User: What is the target, and where does this nanobody sit on it?

Target sequence: MPSLKLPTYFGLPWPEPDLPPGEPEWMYYEIDVSRDAVCRSIEVFPDGRIERNSIEIEERGGRDCPSLIDVALKDGFEGTEPREMSRADFEKLWLNGVDTPFWNVG

Starting nanobody: EVQLVESGGGTVQPGGSLRLSCEVSGTISSHAIMGWDRQAPGKQRELVATISGGGIAFYADSVKGRFAISRDKDKNTVYLEMNNLKPEDTAVYYCDVLQLLDDYGGTESSWGQGTQVTVSS

A model of the two together, with the target as the first chain:
């Protein structure tokens, strides 16, 4: 019963009431259960900026990227309350995001 | 709850121009993404253009260089300037808005009833 079944596309708010400077207000994810991976991520900031990343974007830096997180999906999202979203909504956010790979930001 | 009303459709000759407007009533967050879809007879609805709260626009390949999306945050209005129109652009054009839900981390999409654009000689 308590096994977490993550939707393919979902969102999470920042988990604390106070948002530290520089952190996103909303986080959205695309996962692939067969690969135990986060494939794409979207972060929306208080100023309206949308940043995005993906396995493909990360691999432009020359390193293999099996997932955007370094733990299993169940561990990475343990204790969260994911809110399922449609693929269409995820794609709309994605299209308006700016590529922000880990290797290209400080 | 928001409501969307499209206007500016009509019939034009190939090569002509039209400007669509979408007026949104109700409260829209600064993070909302606004846009335009279209549906031609017998075809599936397709994305045309979107614009984020930060002003980043996206265009379908079929309209790049011919269409321009913009928004007026003061009037809760989004526009689609359509230039060099082709018969293939004939469709019902729908305004849409995607809102980010603060309380739940989810999203909500809303659409208008559409405005007809017909390009014929």

Model: The target is a DUF6881 domain-containing protein from Alphaproteobacteria. Its site combines a hydrophobic patch (Trp26, Tyr28, Val44), a helical stretch (Asp89, Lys92, Leu93, Leu95, Asn96) and Arg83 in a loop. The nanobody's CDR2 meets the helix, while CDR1 and CDR3 reach both helix and patch. All structures and outcomes here come from computation, not measurement. Numbering is sequential along each chain rather than by an antibody scheme.

User: Taking the best design so far as the parent sequence, what does changing the binder's leucine 100 to isoleucine do?

Model: It is predicted to be neutral. This CDR3 residue stays against the target's Trp26 and Val44 and trades Leu93 for Tyr28, apparently an even exchange of hydrophobic contacts. The parent sequence stays.

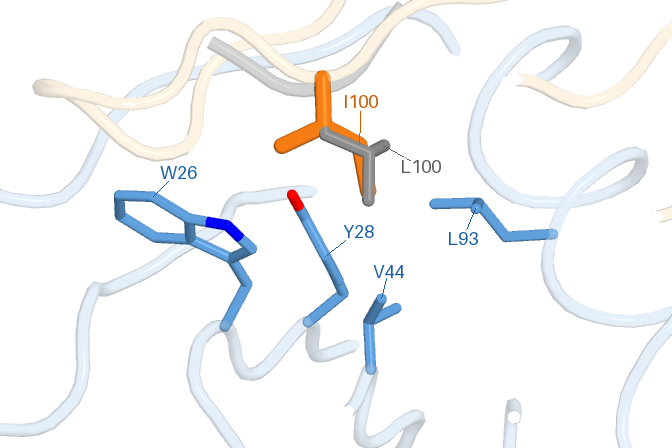
Leucine 100 to isoleucine, with the old side chain gray, the new one orange, and target Trp26, Tyr28, Val44 and Leu93 blue. Here and below, any dashes link polar atoms that lie close in one sampled model; some don't hold up in repeat predictions, and the text doesn't count them.

User: What about histidine 31 to phenylalanine with tyrosine 104 to glutamine?

Model: This mutant is predicted to be neutral and is not kept. In CDR1, Phe31 cannot make histidine's hydrogen bonds to the target backbone, but it still touches Trp26 and Pro46 and reaches Gly48, which may compensate. In CDR3, Gln104 rests against target Arg83 as tyrosine does.

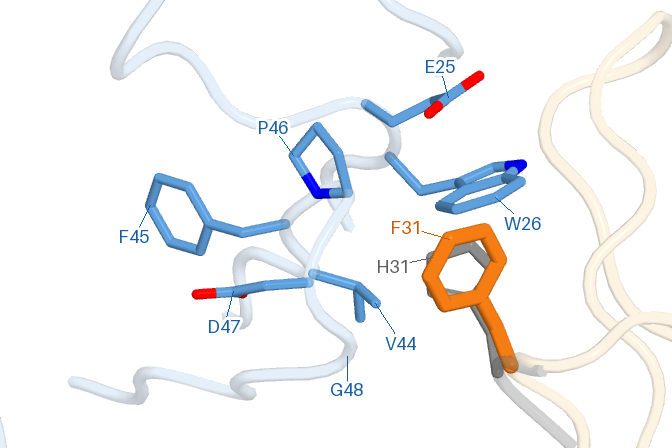
Histidine 31 to phenylalanine, near target Trp26, Pro46 and Gly48.

User: And phenylalanine 58 to tryptophan with leucine 100 to valine?

Model: The prediction is again neutral, leaving the parent sequence unchanged. Either aromatic ring at CDR2 position 58 lies against target Leu95. The shorter Val100 keeps only target Trp26, a loss perhaps offset elsewhere, as binder Ser30 gains a hydrogen bond to the target backbone.

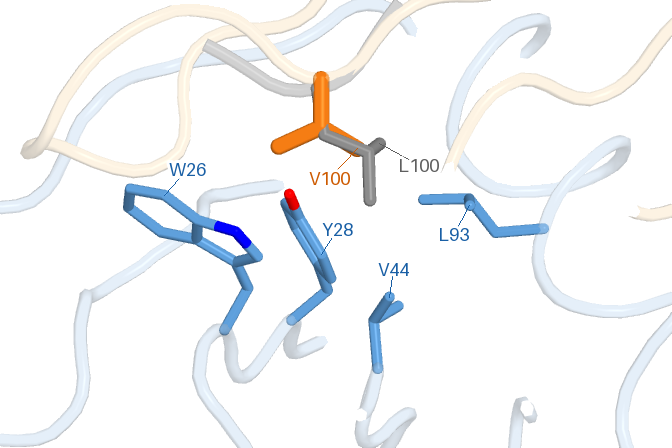
Leucine 100 to valine, with target Trp26, Val44 and Leu93.

User: How does tyrosine 104 to aspartate fare?

Model: It is predicted to be beneficial, and it joins the parent sequence. Asp104 keeps tyrosine's contact with target Arg83 and adds a salt bridge. Pairing a carboxylate with that positive side chain is the likely source of the gain.

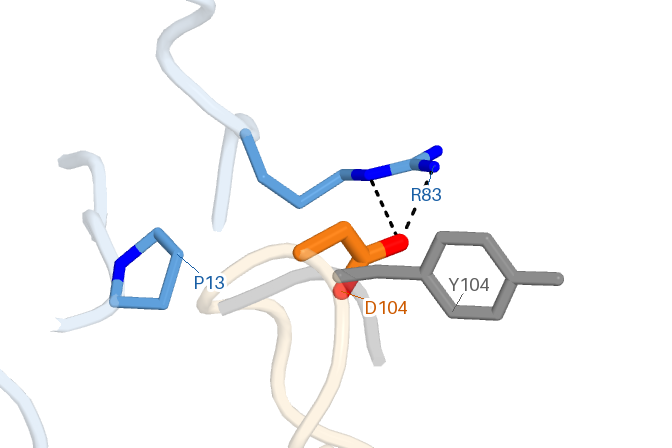
Tyrosine 104 to aspartate, beside target Pro13 and Arg83.

User: What happens with isoleucine 33 to lysine and leucine 100 to arginine?

Model: The pair is predicted to be strongly deleterious and is dropped. In the parent sequence, Ile33 of CDR1 touches target Lys92, Leu93 and Asn96, while Leu100 covers the hydrophobic patch. The mutant cannot be placed reliably, so its contacts are unknown. Burying positive charges is a plausible cost.

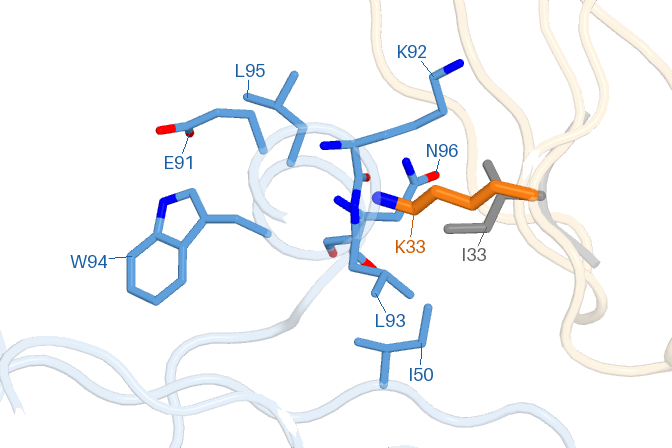
Isoleucine 33 to lysine, laid onto the earlier design's pose, near target Lys92, Leu93 and Asn96.

User: And threonine 50 to tyrosine with aspartate 104 to tryptophan?

Model: This is predicted to be deleterious, so the parent sequence stands. In CDR2, Tyr50 still touches target Lys92 but loses threonine's hydrogen bond to Asn96. Trp104 only grazes the target and gives up the salt bridge. Either polar loss could be responsible.

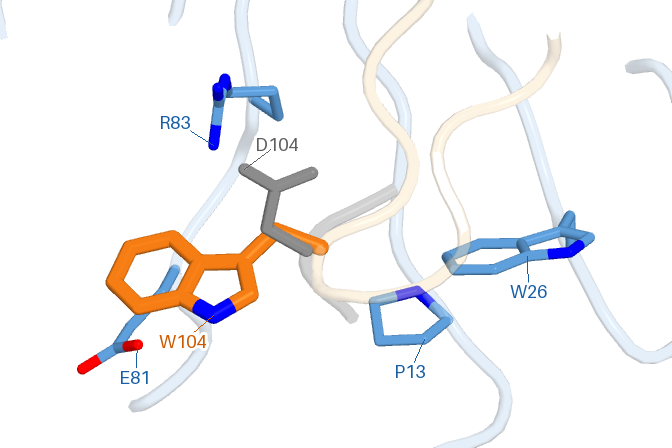
Aspartate 104 to tryptophan, near target Pro13, Glu81 and Arg83.

User: What of isoleucine 33 to tryptophan with aspartate 104 to glutamate?

Model: The mutant is predicted to be strongly deleterious and is set aside. Its modelled placement is too uncertain to read contacts from. Glutamate preserves the charge that pairs with target Arg83, so suspicion falls on tryptophan crowding the helix, though neither substitution is tested alone.

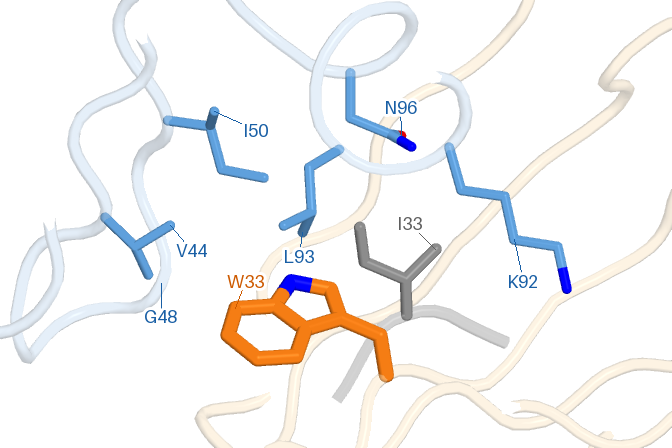
Isoleucine 33 to tryptophan, with target Ile50, Lys92, Leu93 and Asn96.

User: What does serine 109 to threonine do?

Model: It is predicted to be neutral and is not carried forward. Both side chains offer a hydroxyl from CDR3 that hydrogen bonds to target Asp89, and the extra methyl brings no evident advantage.

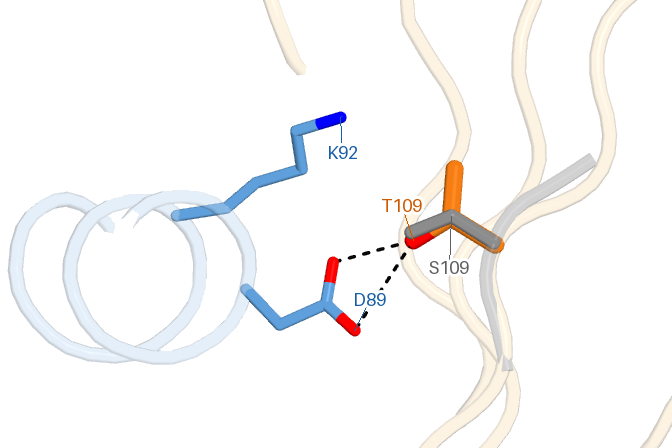
Serine 109 to threonine, beside target Asp89 and Lys92.

User: And leucine 100 to glycine?

Model: That substitution is predicted to be strongly deleterious, so leucine stays. Without a side chain, position 100 loses target Trp26, Val44 and Leu93 and merely brushes Tyr28. Binder His31 also loses its hydrogen bonds to the target backbone. The hydrophobic patch appears to need covering.

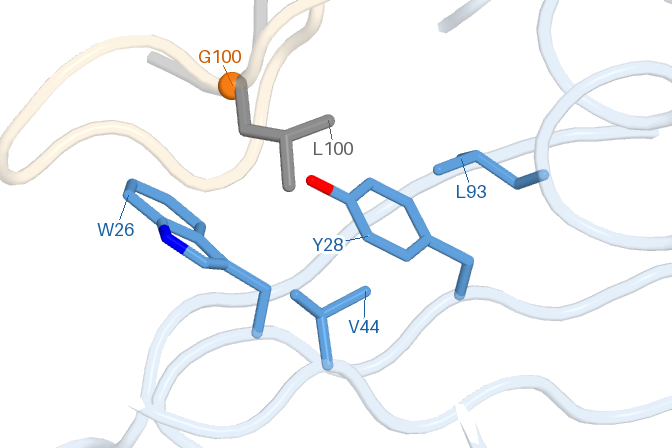
Leucine 100 to glycine, with target Trp26, Tyr28, Val44 and Leu93.

User: How about aspartate 104 to glycine with threonine 107 to isoleucine?

Model: Together they are predicted to be deleterious, and neither is kept. Gly104 forfeits the salt bridge to target Arg83. In CDR3, Ile107 adds contact with target Met85 but lacks the hydroxyl that bonds to Asp89. The extra nonpolar contact seems not to repay these losses.

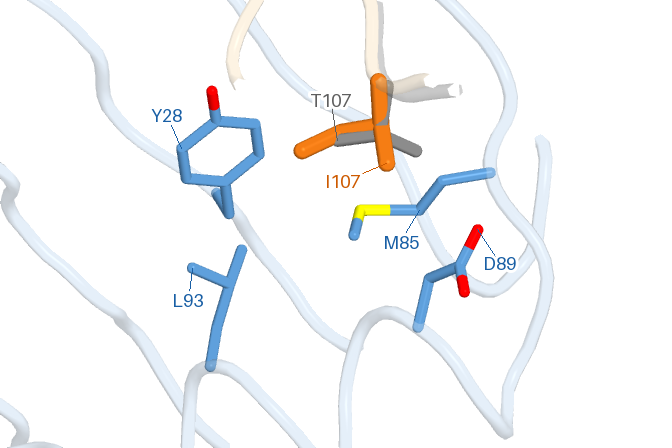
Threonine 107 to isoleucine, near target Tyr28, Met85 and Asp89.

User: And isoleucine 33 to methionine with glycine 105 to arginine?

Model: This mutant is predicted to be deleterious and is discarded. Met33 touches the same helix residues as isoleucine. Arg105 in CDR3 leans on target Pro13 and Trp26, which glycine hardly reaches, but binder Asp104 loses its salt bridge. The neighbouring arginine may disturb the loop.

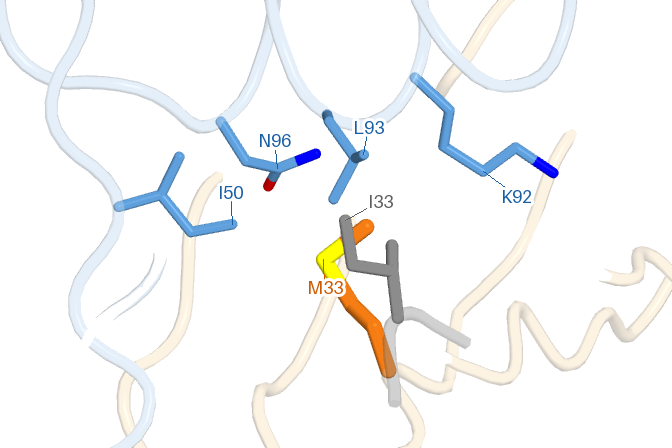
Isoleucine 33 to methionine, with target Lys92, Leu93 and Asn96.

User: What comes of isoleucine 33 to valine with leucine 100 to isoleucine?

Model: The combination is predicted to be beneficial and becomes the parent sequence. Val33 keeps only Lys92 on the target helix, Ile100 again trades target Leu93 for Tyr28, and CDR1 rearranges its hydrogen bonds. Ile100 alone is neutral in the starting design, so the gain may involve Val33 or the combined setting. The contacts do not clearly explain it.

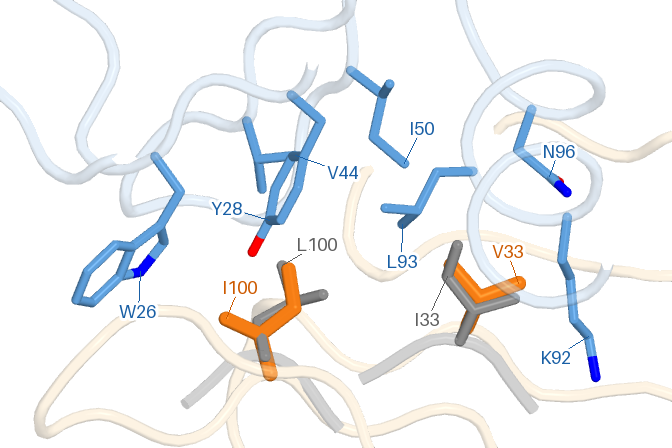
Isoleucine 33 to valine and leucine 100 to isoleucine, with target Trp26, Tyr28, Val44, Lys92 and Leu93.

User: What about isoleucine 56 to threonine with phenylalanine 58 to tyrosine?

Model: These CDR2 substitutions are predicted to be neutral and are not adopted. Position 56 goes from scant contact to a backbone hydrogen bond with target Asn96, without evident reward. Tyr58 preserves the ring's contact with target Leu95.

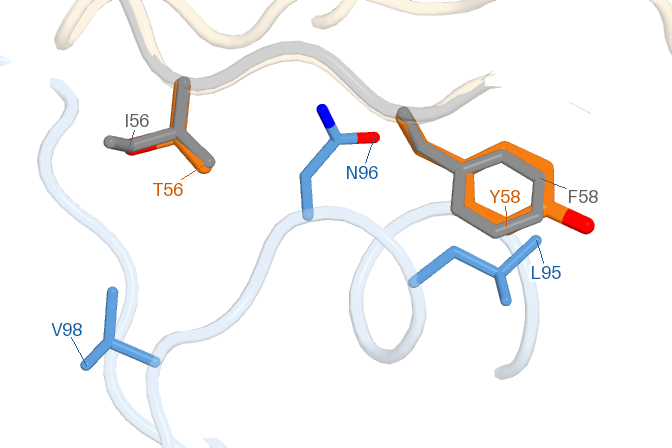
Isoleucine 56 to threonine and phenylalanine 58 to tyrosine, near target Leu95, Asn96 and Val98.

User: And glycine 53 to leucine with aspartate 102 to methionine?

Model: This pair is predicted to be beneficial, and both enter the parent sequence. Leu53 in CDR2 settles against target Gly48, where the lack of a side chain may leave room, and binder Val33 gains target Leu93 and Asn96. Met102 in CDR3 only skims target Trp26, like aspartate, but may relieve repulsion from Glu25. Either substitution could contribute.

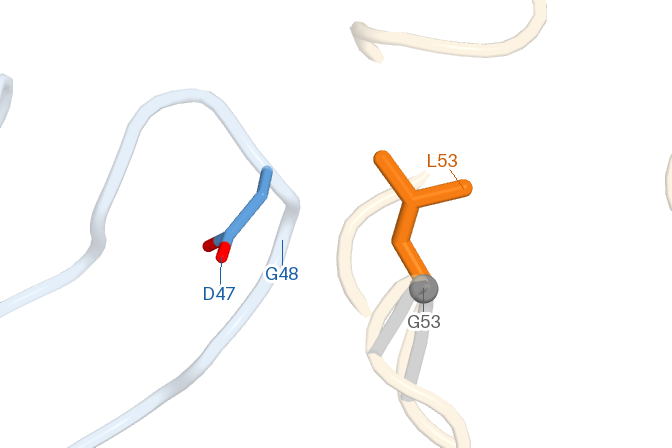
Glycine 53 to leucine, beside target Asp47 and Gly48.

User: What does isoleucine 100 to arginine do?

Model: It is predicted to be strongly deleterious, so isoleucine remains. Arg100 forms a salt bridge with target Glu25 and still touches Trp26, but leaves Tyr28 and Val44, while CDR2 loses its hold on Gly48. A charge pair seems a poor replacement for hydrophobic fit here.

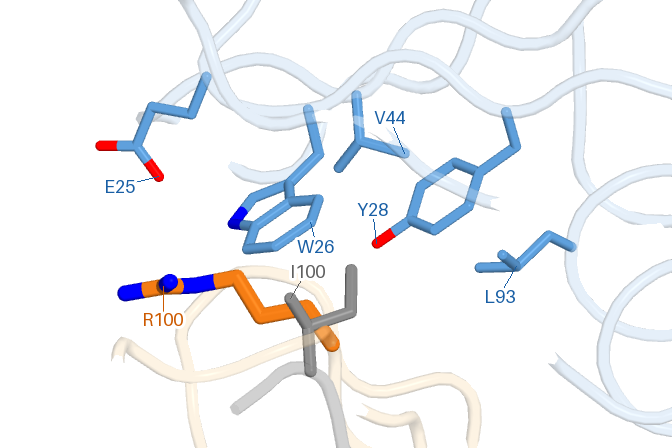
Isoleucine 100 to arginine, with target Glu25, Trp26, Tyr28 and Val44.

User: How about leucine 53 to alanine with phenylalanine 58 to tyrosine?

Model: The mutant is predicted to be strongly deleterious and is not kept. Ala53 scarcely reaches target Gly48, and binder Val33 loses target Leu93 and Asn96. Tyr58 still meets target Leu95 and is tolerated in an earlier pair, making alanine the likelier cause.

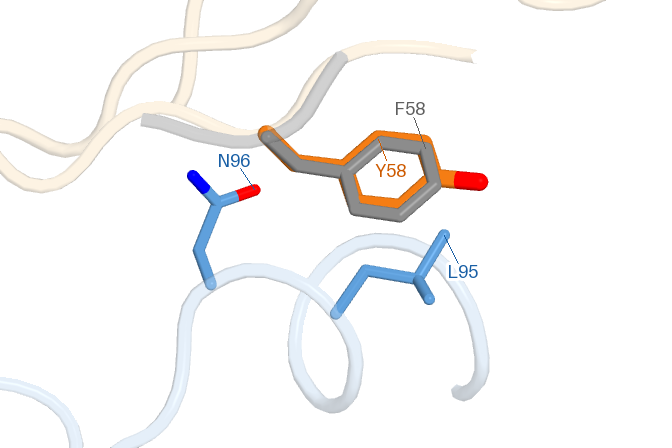
Phenylalanine 58 to tyrosine, near target Leu95 and Asn96.

User: And leucine 53 to alanine with methionine 102 to glutamate?

Model: This one is predicted to be deleterious, and the parent sequence holds. Ala53 again falls short of target Gly48, and binder Val33 loses the same helix contacts. Glu102, like methionine, hardly meets target Trp26. The shared losses suggest that size matters at 53, but do not explain why this mutant suffers less.

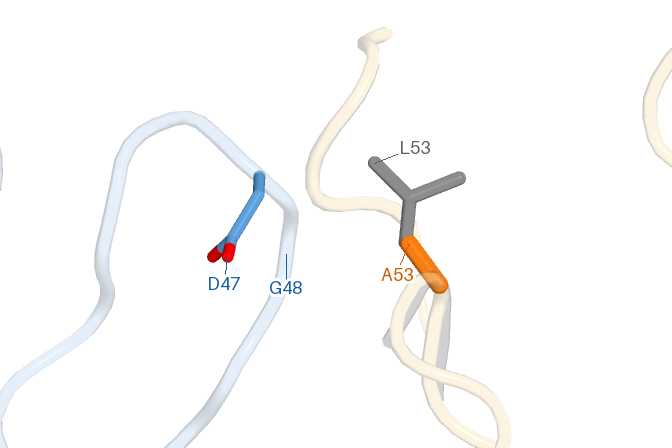
Leucine 53 to alanine, beside target Asp47 and Gly48.

User: Which design is best overall?

Model: It combines isoleucine 33 to valine, glycine 53 to leucine, leucine 100 to isoleucine, aspartate 102 to methionine and tyrosine 104 to aspartate. It is predicted to be far better than the start, with a confidently modelled interface.

Final sequence: EVQLVESGGGTVQPGGSLRLSCEVSGTISSHAVMGWDRQAPGKQRELVATISLGGIAFYADSVKGRFAISRDKDKNTVYLEMNNLKPEDTAVYYCDVLQILMDDGGTESSWGQGTQVTVSS

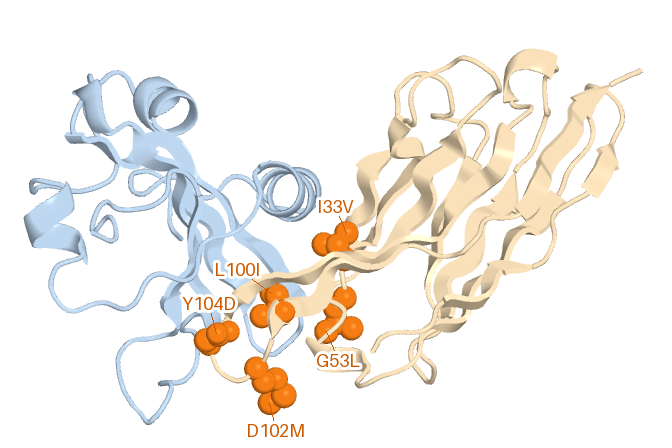
The whole final complex, with the target pale blue, the binder pale orange and side chains that differ from the start as orange spheres.

User: What does this target want from a binder?

Model: The predictions favor a branched hydrophobic residue at binder position 100, covering target Trp26, Tyr28 and Val44, and aspartate at 104, pairing with target Arg83. They also favor a compact nonpolar residue at 33 against the helix and leucine at 53 against target Gly48, though that evidence comes from paired substitutions, as does the case for binder Met102.

Along the target helix, the best model keeps hydroxyls at binder positions 107 and 109 for Asp89, threonine at 50 for Asn96, aspartate at 96 for Lys92, leucine at 98 for Leu93 and an aromatic ring at 58 for Leu95.

The predictions disfavor glycine or arginine at 100. Less directly, they argue against lysine or tryptophan at 33, alanine at 53, and CDR3 changes that break the salt bridge to target Arg83.